# A nanobody against an Lrp/AsnC family regulator

A leucine on the face of a helix marked the site, with a β-strand nearby offering its backbone for hydrogen bonding. It belonged to the target, an Lrp/AsnC family transcriptional regulator from Thermoprotei, whose sequence here may represent a single domain. The binder was a nanobody of 126 residues.

Target sequence: MAEILVFIVAEPSRLDSVGRAIKNIAGVKEVASVTGEYDLVVRIEAKDIETALRTVKDSILPIQGIRKTITSIIVEKY

Starting nanobody: QVQLVESGGGLVQAGGSLRLSCAVSGRTSSVLTMGWFRQAPGKEREFVATIARFIDYTLYADSVKGRFTISRDTAKNMVFLQMNSLKIEDTALYYCAVSAKFIFNGGDDLDAYNYWGQGTQVTVSS

Nothing was tested at the bench: all structures and effects on binding were model predictions. Residues were numbered sequentially along each chain, without an antibody numbering scheme.

The leucine was the target's Leu53. At the start, the binder's Phe54 and Ile55 in CDR2 and its Phe102 and Phe104 in CDR3 gathered around it. CDR3 also followed the target's strand from Lys68 to Ile73, while the binder's Leu32 in CDR1 rested on target Ile73. Each candidate carried one mutation and was compared with the parent sequence, meaning the best design up to that point.

## 1. F54M

F54M, in CDR2, left predicted binding about unchanged. The binder's Phe54 had packed against target Ile49 and Leu53, whereas methionine reached only Ile49. Contacts from binder Ile55 to target Glu50 and from binder Phe102 to target Thr71 also disappeared. A flexible hydrophobic chain apparently substituted adequately for the ring, but the mutation was not kept.

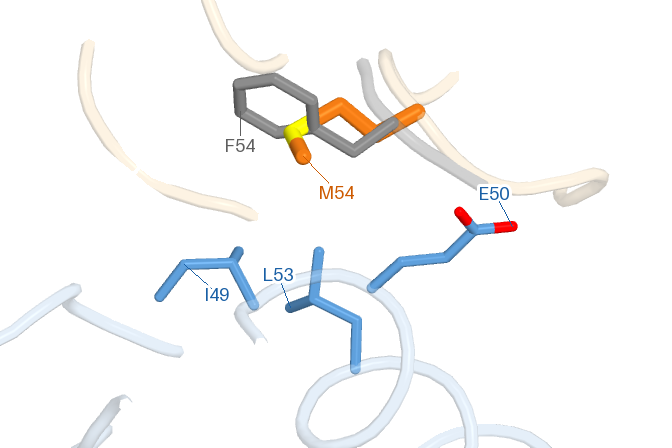
F54M, with the old side chain in gray, the new one in orange, and target Ile49, Glu50 and Leu53 in blue. Dashes in these pictures mark polar contacts in a single prediction; a bond that most other predictions lack is treated as absent in the text.

## 2. F102V

F102V, placed in CDR3 of the parent sequence, shifted predicted binding favorably. Phenylalanine had touched target Leu53, Thr71 and Ile73. Valine packed only on Leu53 but kept the backbone-to-backbone hydrogen bond with Thr71, and binder Phe104 gained contact with target Lys57. The compact side chain may have let the loop settle better, even while touching less of the target. This candidate became the parent sequence.

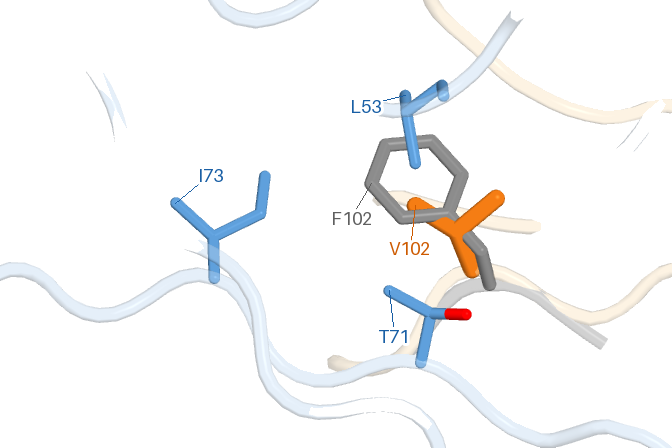
F102V beside target Leu53, Thr71 and Ile73.

## 3. V102G

With V102G, the parent sequence remained by far the better predicted binder. Valine's packing on target Leu53 and its backbone bond to Thr71 gave way to a complex that could not be modelled with confidence. Glycine has no side chain to cover the leucine and makes a backbone more flexible, and either effect could have contributed.

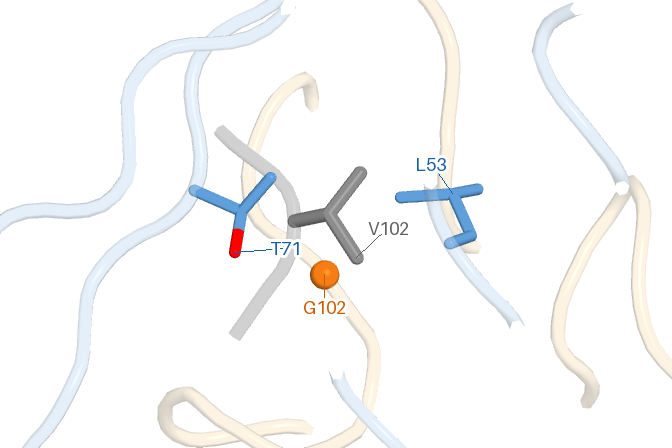
V102G with target Leu53 and Thr71.

## 4. R53Y

R53Y, in CDR2, left modelled binding much as it was. The binder's Arg53 had only grazed the target's Leu53, and tyrosine found no consistent partner. Binder Phe104 lost its contact with target Lys57. The position seemed too peripheral for this exchange to matter, and arginine stayed.

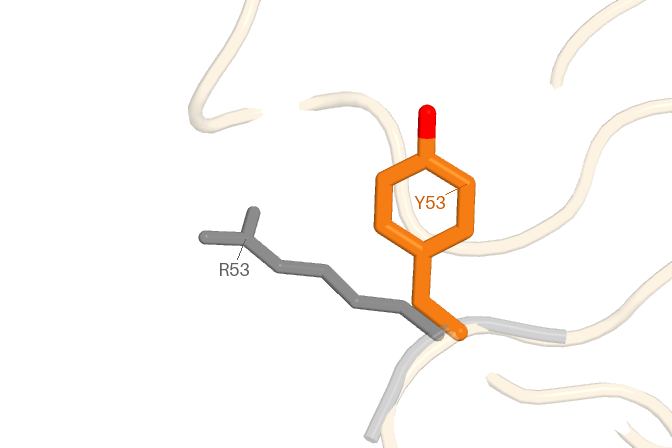
R53Y, with no target residue close enough to be drawn.

## 5. K101S

K101S, introduced into CDR3, left predicted binding roughly where it had been. In the parent sequence, Lys101 lay against target Ile70 and Thr71 and hydrogen-bonded to Ser72. The short serine merely brushed those residues, and binder Ile55 lost contact with target Glu50. The lysine's interactions therefore seemed to add little on balance, perhaps because ordering a long, flexible chain has a cost. Serine was not adopted.

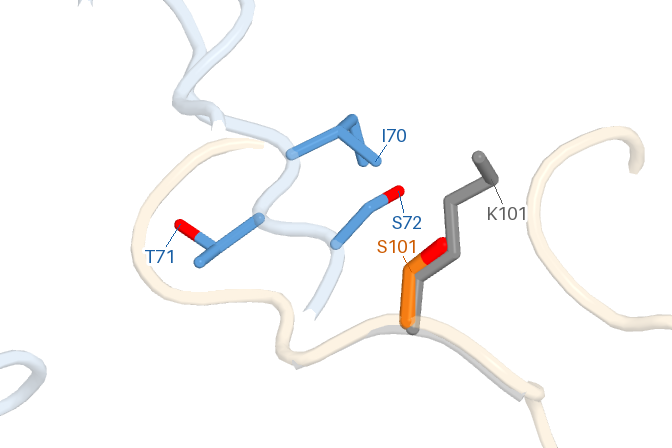
K101S beside target Ile70, Thr71 and Ser72.

## 6. Y57L

Given Y57L in CDR2, the candidate was predicted to bind less well than the parent sequence. The binder's Tyr57 had packed against the target's Lys57. Leucine made no lasting contact, and binder Ile55 lost that lysine as well. An aromatic ring offers a broad face to a lysine's hydrocarbon stem, which leucine probably could not reproduce.

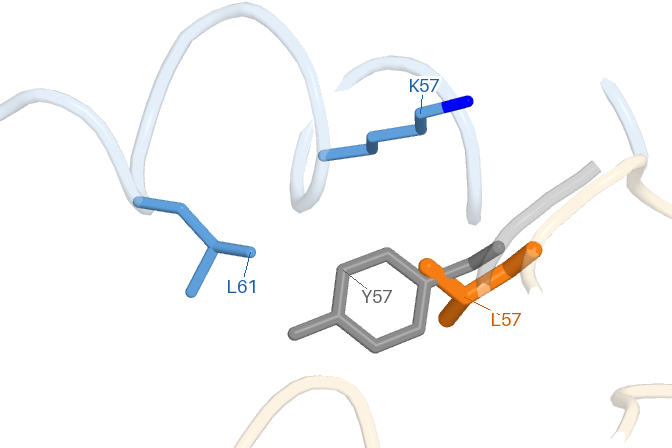
Y57L with target Lys57 and Leu61.

## 7. K101H

K101H strengthened predicted binding. Like lysine, histidine packed on target Ile70 and hydrogen-bonded to Ser72, although it no longer packed on Thr71. Binder Phe54 lost contact with target Leu53, and binder Ile55 with target Glu50. These losses did not explain the gain, though a more rigid side chain might have fitted the strand at less cost. His101 joined Val102 in the parent sequence.

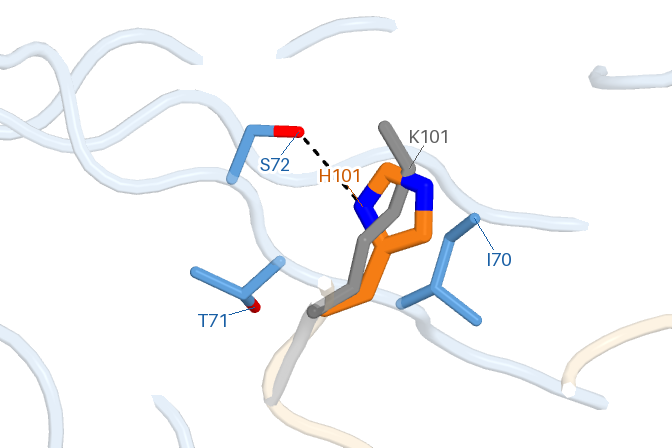
K101H alongside target Ile70, Thr71 and Ser72.

## 8. V102F

V102F, which returned the original residue to the new parent sequence, shifted predicted binding sharply for the worse. The ring kept valine's contact with target Leu53 and the backbone bond to Thr71, and added packing on Thr71 and Ile73. Binder Phe54 moved from target Ile73 to Leu53, binder Ile55 regained target Glu50, and binder Phe104 lost target Lys57. The ring seemed to displace its neighbors, so its extra contacts did not amount to a better fit.

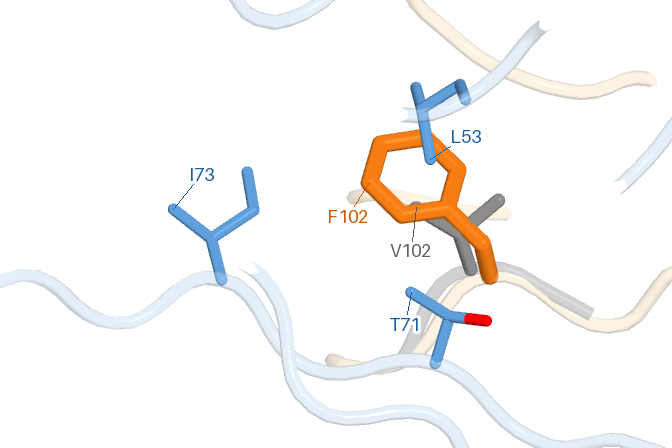
V102F among target Leu53, Thr71 and Ile73.

## 9. Y57L

When Y57L was tried again, now alongside His101, the parent sequence was still the better predicted binder. Leucine again failed to take over tyrosine's packing on target Lys57. This time no other contact was lost, which pointed more directly to the tyrosine's own contribution.

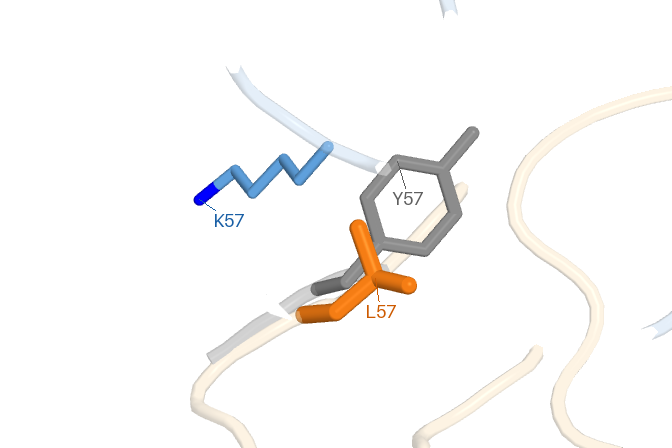
Y57L near target Lys57.

## 10. V102N

V102N greatly weakened predicted binding. Valine had sat on target Leu53 with its backbone bonded to Thr71, but with asparagine no reliable arrangement of the complex emerged. Asparagine is close to valine in size, so modest bulk was evidently not enough. Its short amide may have suited this spot poorly, although no trustworthy contacts were available to show why.

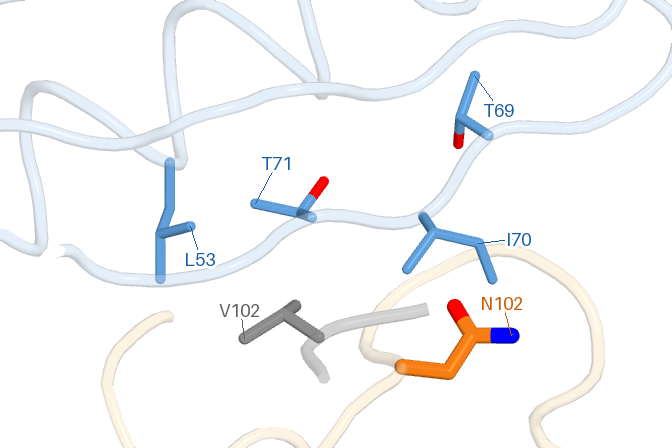
V102N with target Leu53, Thr69, Ile70 and Thr71.

## 11. Y57M

Y57M, placed in the parent sequence, caused a large unfavorable shift in predicted binding. Methionine did preserve tyrosine's contact with target Lys57, but binder Ile55 lost that lysine and picked up target Glu50. Together with the leucine results, this suggested that the tyrosine's ring or hydroxyl mattered beyond simply reaching the lysine. The contacts did not account for the size of the drop.

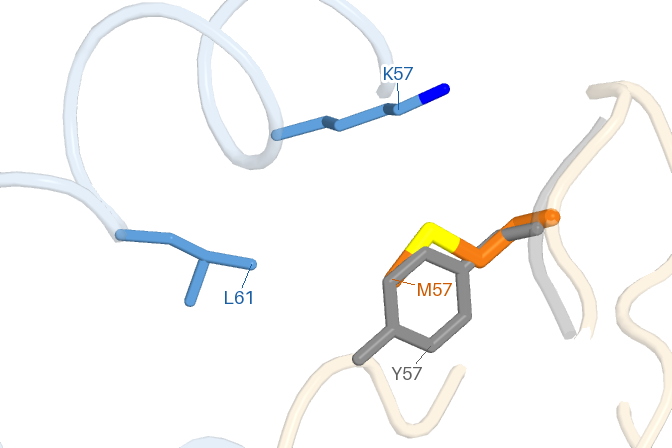
Y57M beside target Lys57 and Leu61.

## 12. V102Y

With V102Y, the candidate fell far behind the parent sequence in predicted binding. Valine's hold on target Leu53 and Thr71 was replaced by an uncertain placement of the whole nanobody. Since phenylalanine had also fared badly here, a reasonable inference was that an aromatic ring crowded this position.

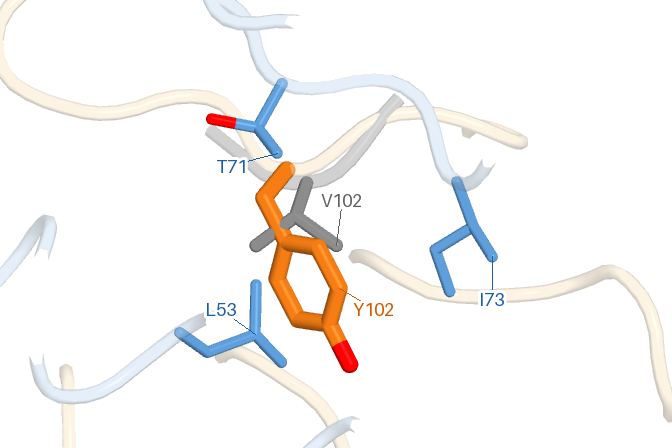
V102Y with target Leu53, Thr71 and Ile73.

## 13. F54A

F54A weakened modelled binding. The binder's Phe54 had spanned target Ile49 and Ile73, while alanine only skimmed target Leu53. Binder Tyr57 gained target Leu61 and binder His101 gained packing on target Thr71 and Ser72, but binder Phe104 lost target Lys57. Because methionine had been tolerated earlier, the position appeared to need hydrophobic bulk, though not necessarily a ring.

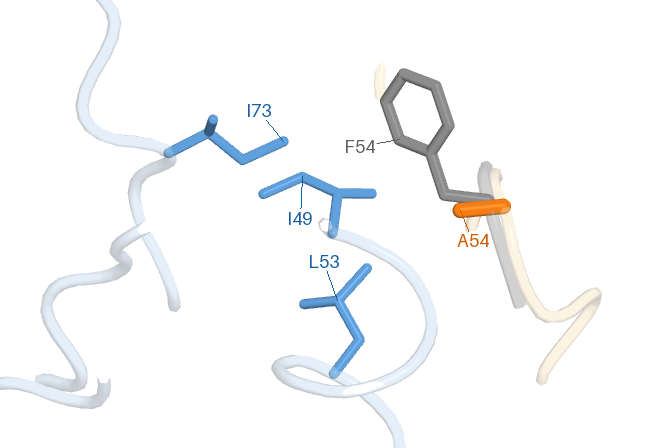
F54A with target Ile49, Leu53 and Ile73.

## 14. V102E

V102E, set into the parent sequence, left predicted binding about level. Glutamate kept both the packing on target Leu53 and the backbone bond to Thr71. Elsewhere, binder Phe54, Ile55 and His101 gained contacts with target Leu53, Glu50 and Thr71, respectively, while binder Asn105 lost a backbone bond to target Thr69.

The position thus did not strictly require a hydrophobic residue. Glutamate's methylene groups may have covered the leucine while holding the charge farther out than asparagine could hold its amide. Valine was retained.

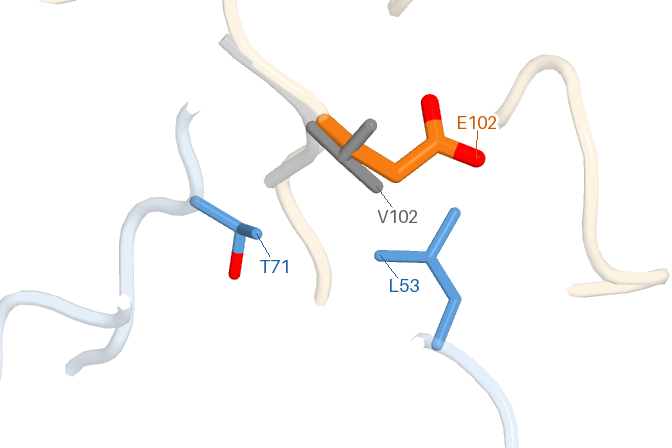
V102E beside target Leu53 and Thr71.

## 15. H101V

With H101V, the candidate roughly matched the parent sequence as a predicted binder. Valine gave up histidine's hydrogen bond to target Ser72, kept the packing on Ile70 and added Thr71. Binder Phe54 also regained target Leu53. The hydrogen bond therefore appeared replaceable, perhaps by close packing on the strand. Histidine stayed.

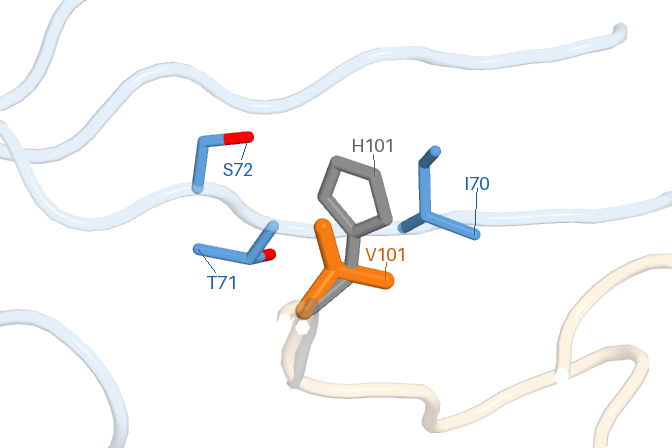
H101V alongside target Ile70, Thr71 and Ser72.

## 16. G106N

G106N, in CDR3, strengthened predicted binding. Glycine had scarcely reached target Lys68, whereas asparagine packed against it and hydrogen-bonded to the backbone of target Thr69. Binder Asn105 gave up its own contacts with those residues, and binder His101 gained packing on target Thr71 and Ser72. An amide suits an exposed strand edge, and position 106 may have been the better anchor point. The mutation entered the parent sequence.

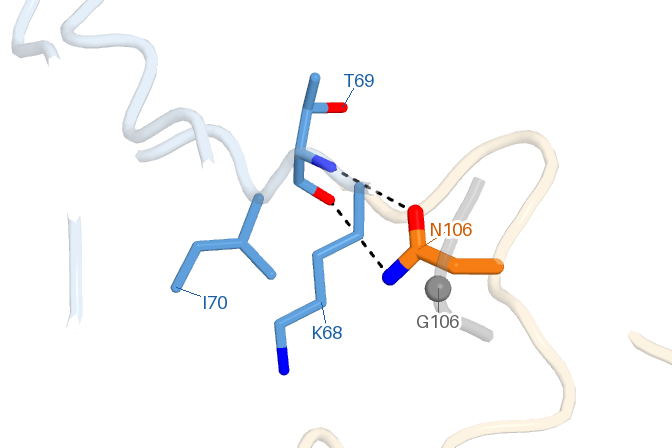
G106N beside target Lys68, Thr69 and Ile70.

## 17. L32H

L32H, placed in CDR1 of the parent sequence, shifted predicted binding strongly for the worse. Histidine still packed on target Ile73, as leucine had, and binder Phe54 and Ile55 gained target Leu53 and Glu50, respectively. The contacts alone did not explain the result. A polar ring may have been a poor partner for the isoleucine, or may have disturbed the neighboring loops.

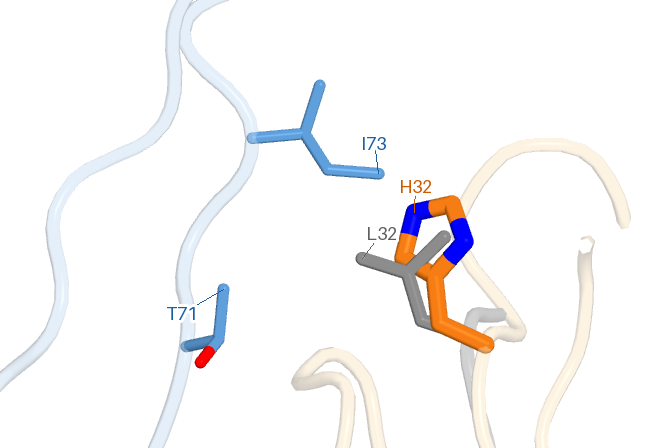
L32H with target Thr71 and Ile73.

## The resulting design

The best design was candidate 16, which carried F102V, K101H and G106N. It was predicted to bind far better than the starting nanobody, and its interface was modelled with confidence.

Final sequence: QVQLVESGGGLVQAGGSLRLSCAVSGRTSSVLTMGWFRQAPGKEREFVATIARFIDYTLYADSVKGRFTISRDTAKNMVFLQMNSLKIEDTALYYCAVSAHVIFNNGDDLDAYNYWGQGTQVTVSS

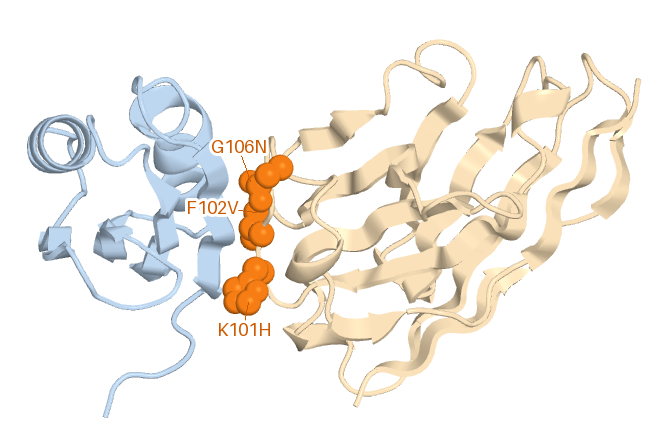
The final complex, with the target in pale blue, the nanobody in pale orange, and the side chains changed from the start as orange spheres.

## What the target wanted from a binder

The predictions favored hydrophobic cover over the helix and its surroundings. Binder position 54 needed a substantial nonpolar side chain near target Ile49, with phenylalanine or methionine preferred to alanine. Tyrosine suited binder position 57 against target Lys57, and leucine suited position 32 against target Ile73. Binder Ile55 and Phe104 also packed on the helix, and binder Asp109 formed a salt bridge with target Lys68, but these were never varied.

Along the strand, the predictions favored a nonaromatic side chain at binder position 102 that could rest on target Leu53 while the backbone paired with Thr71. Valine served, and glutamate did about as well. Histidine or valine suited binder position 101 beside target Ile70, and asparagine at 106 supplied a hydrogen bond to the backbone of target Thr69.

The choices to avoid, according to the predictions, were glycine, asparagine, phenylalanine or tyrosine at binder position 102, leucine or methionine at 57, alanine at 54, and histidine at 32. Touching more of the target was no guarantee of better predicted binding.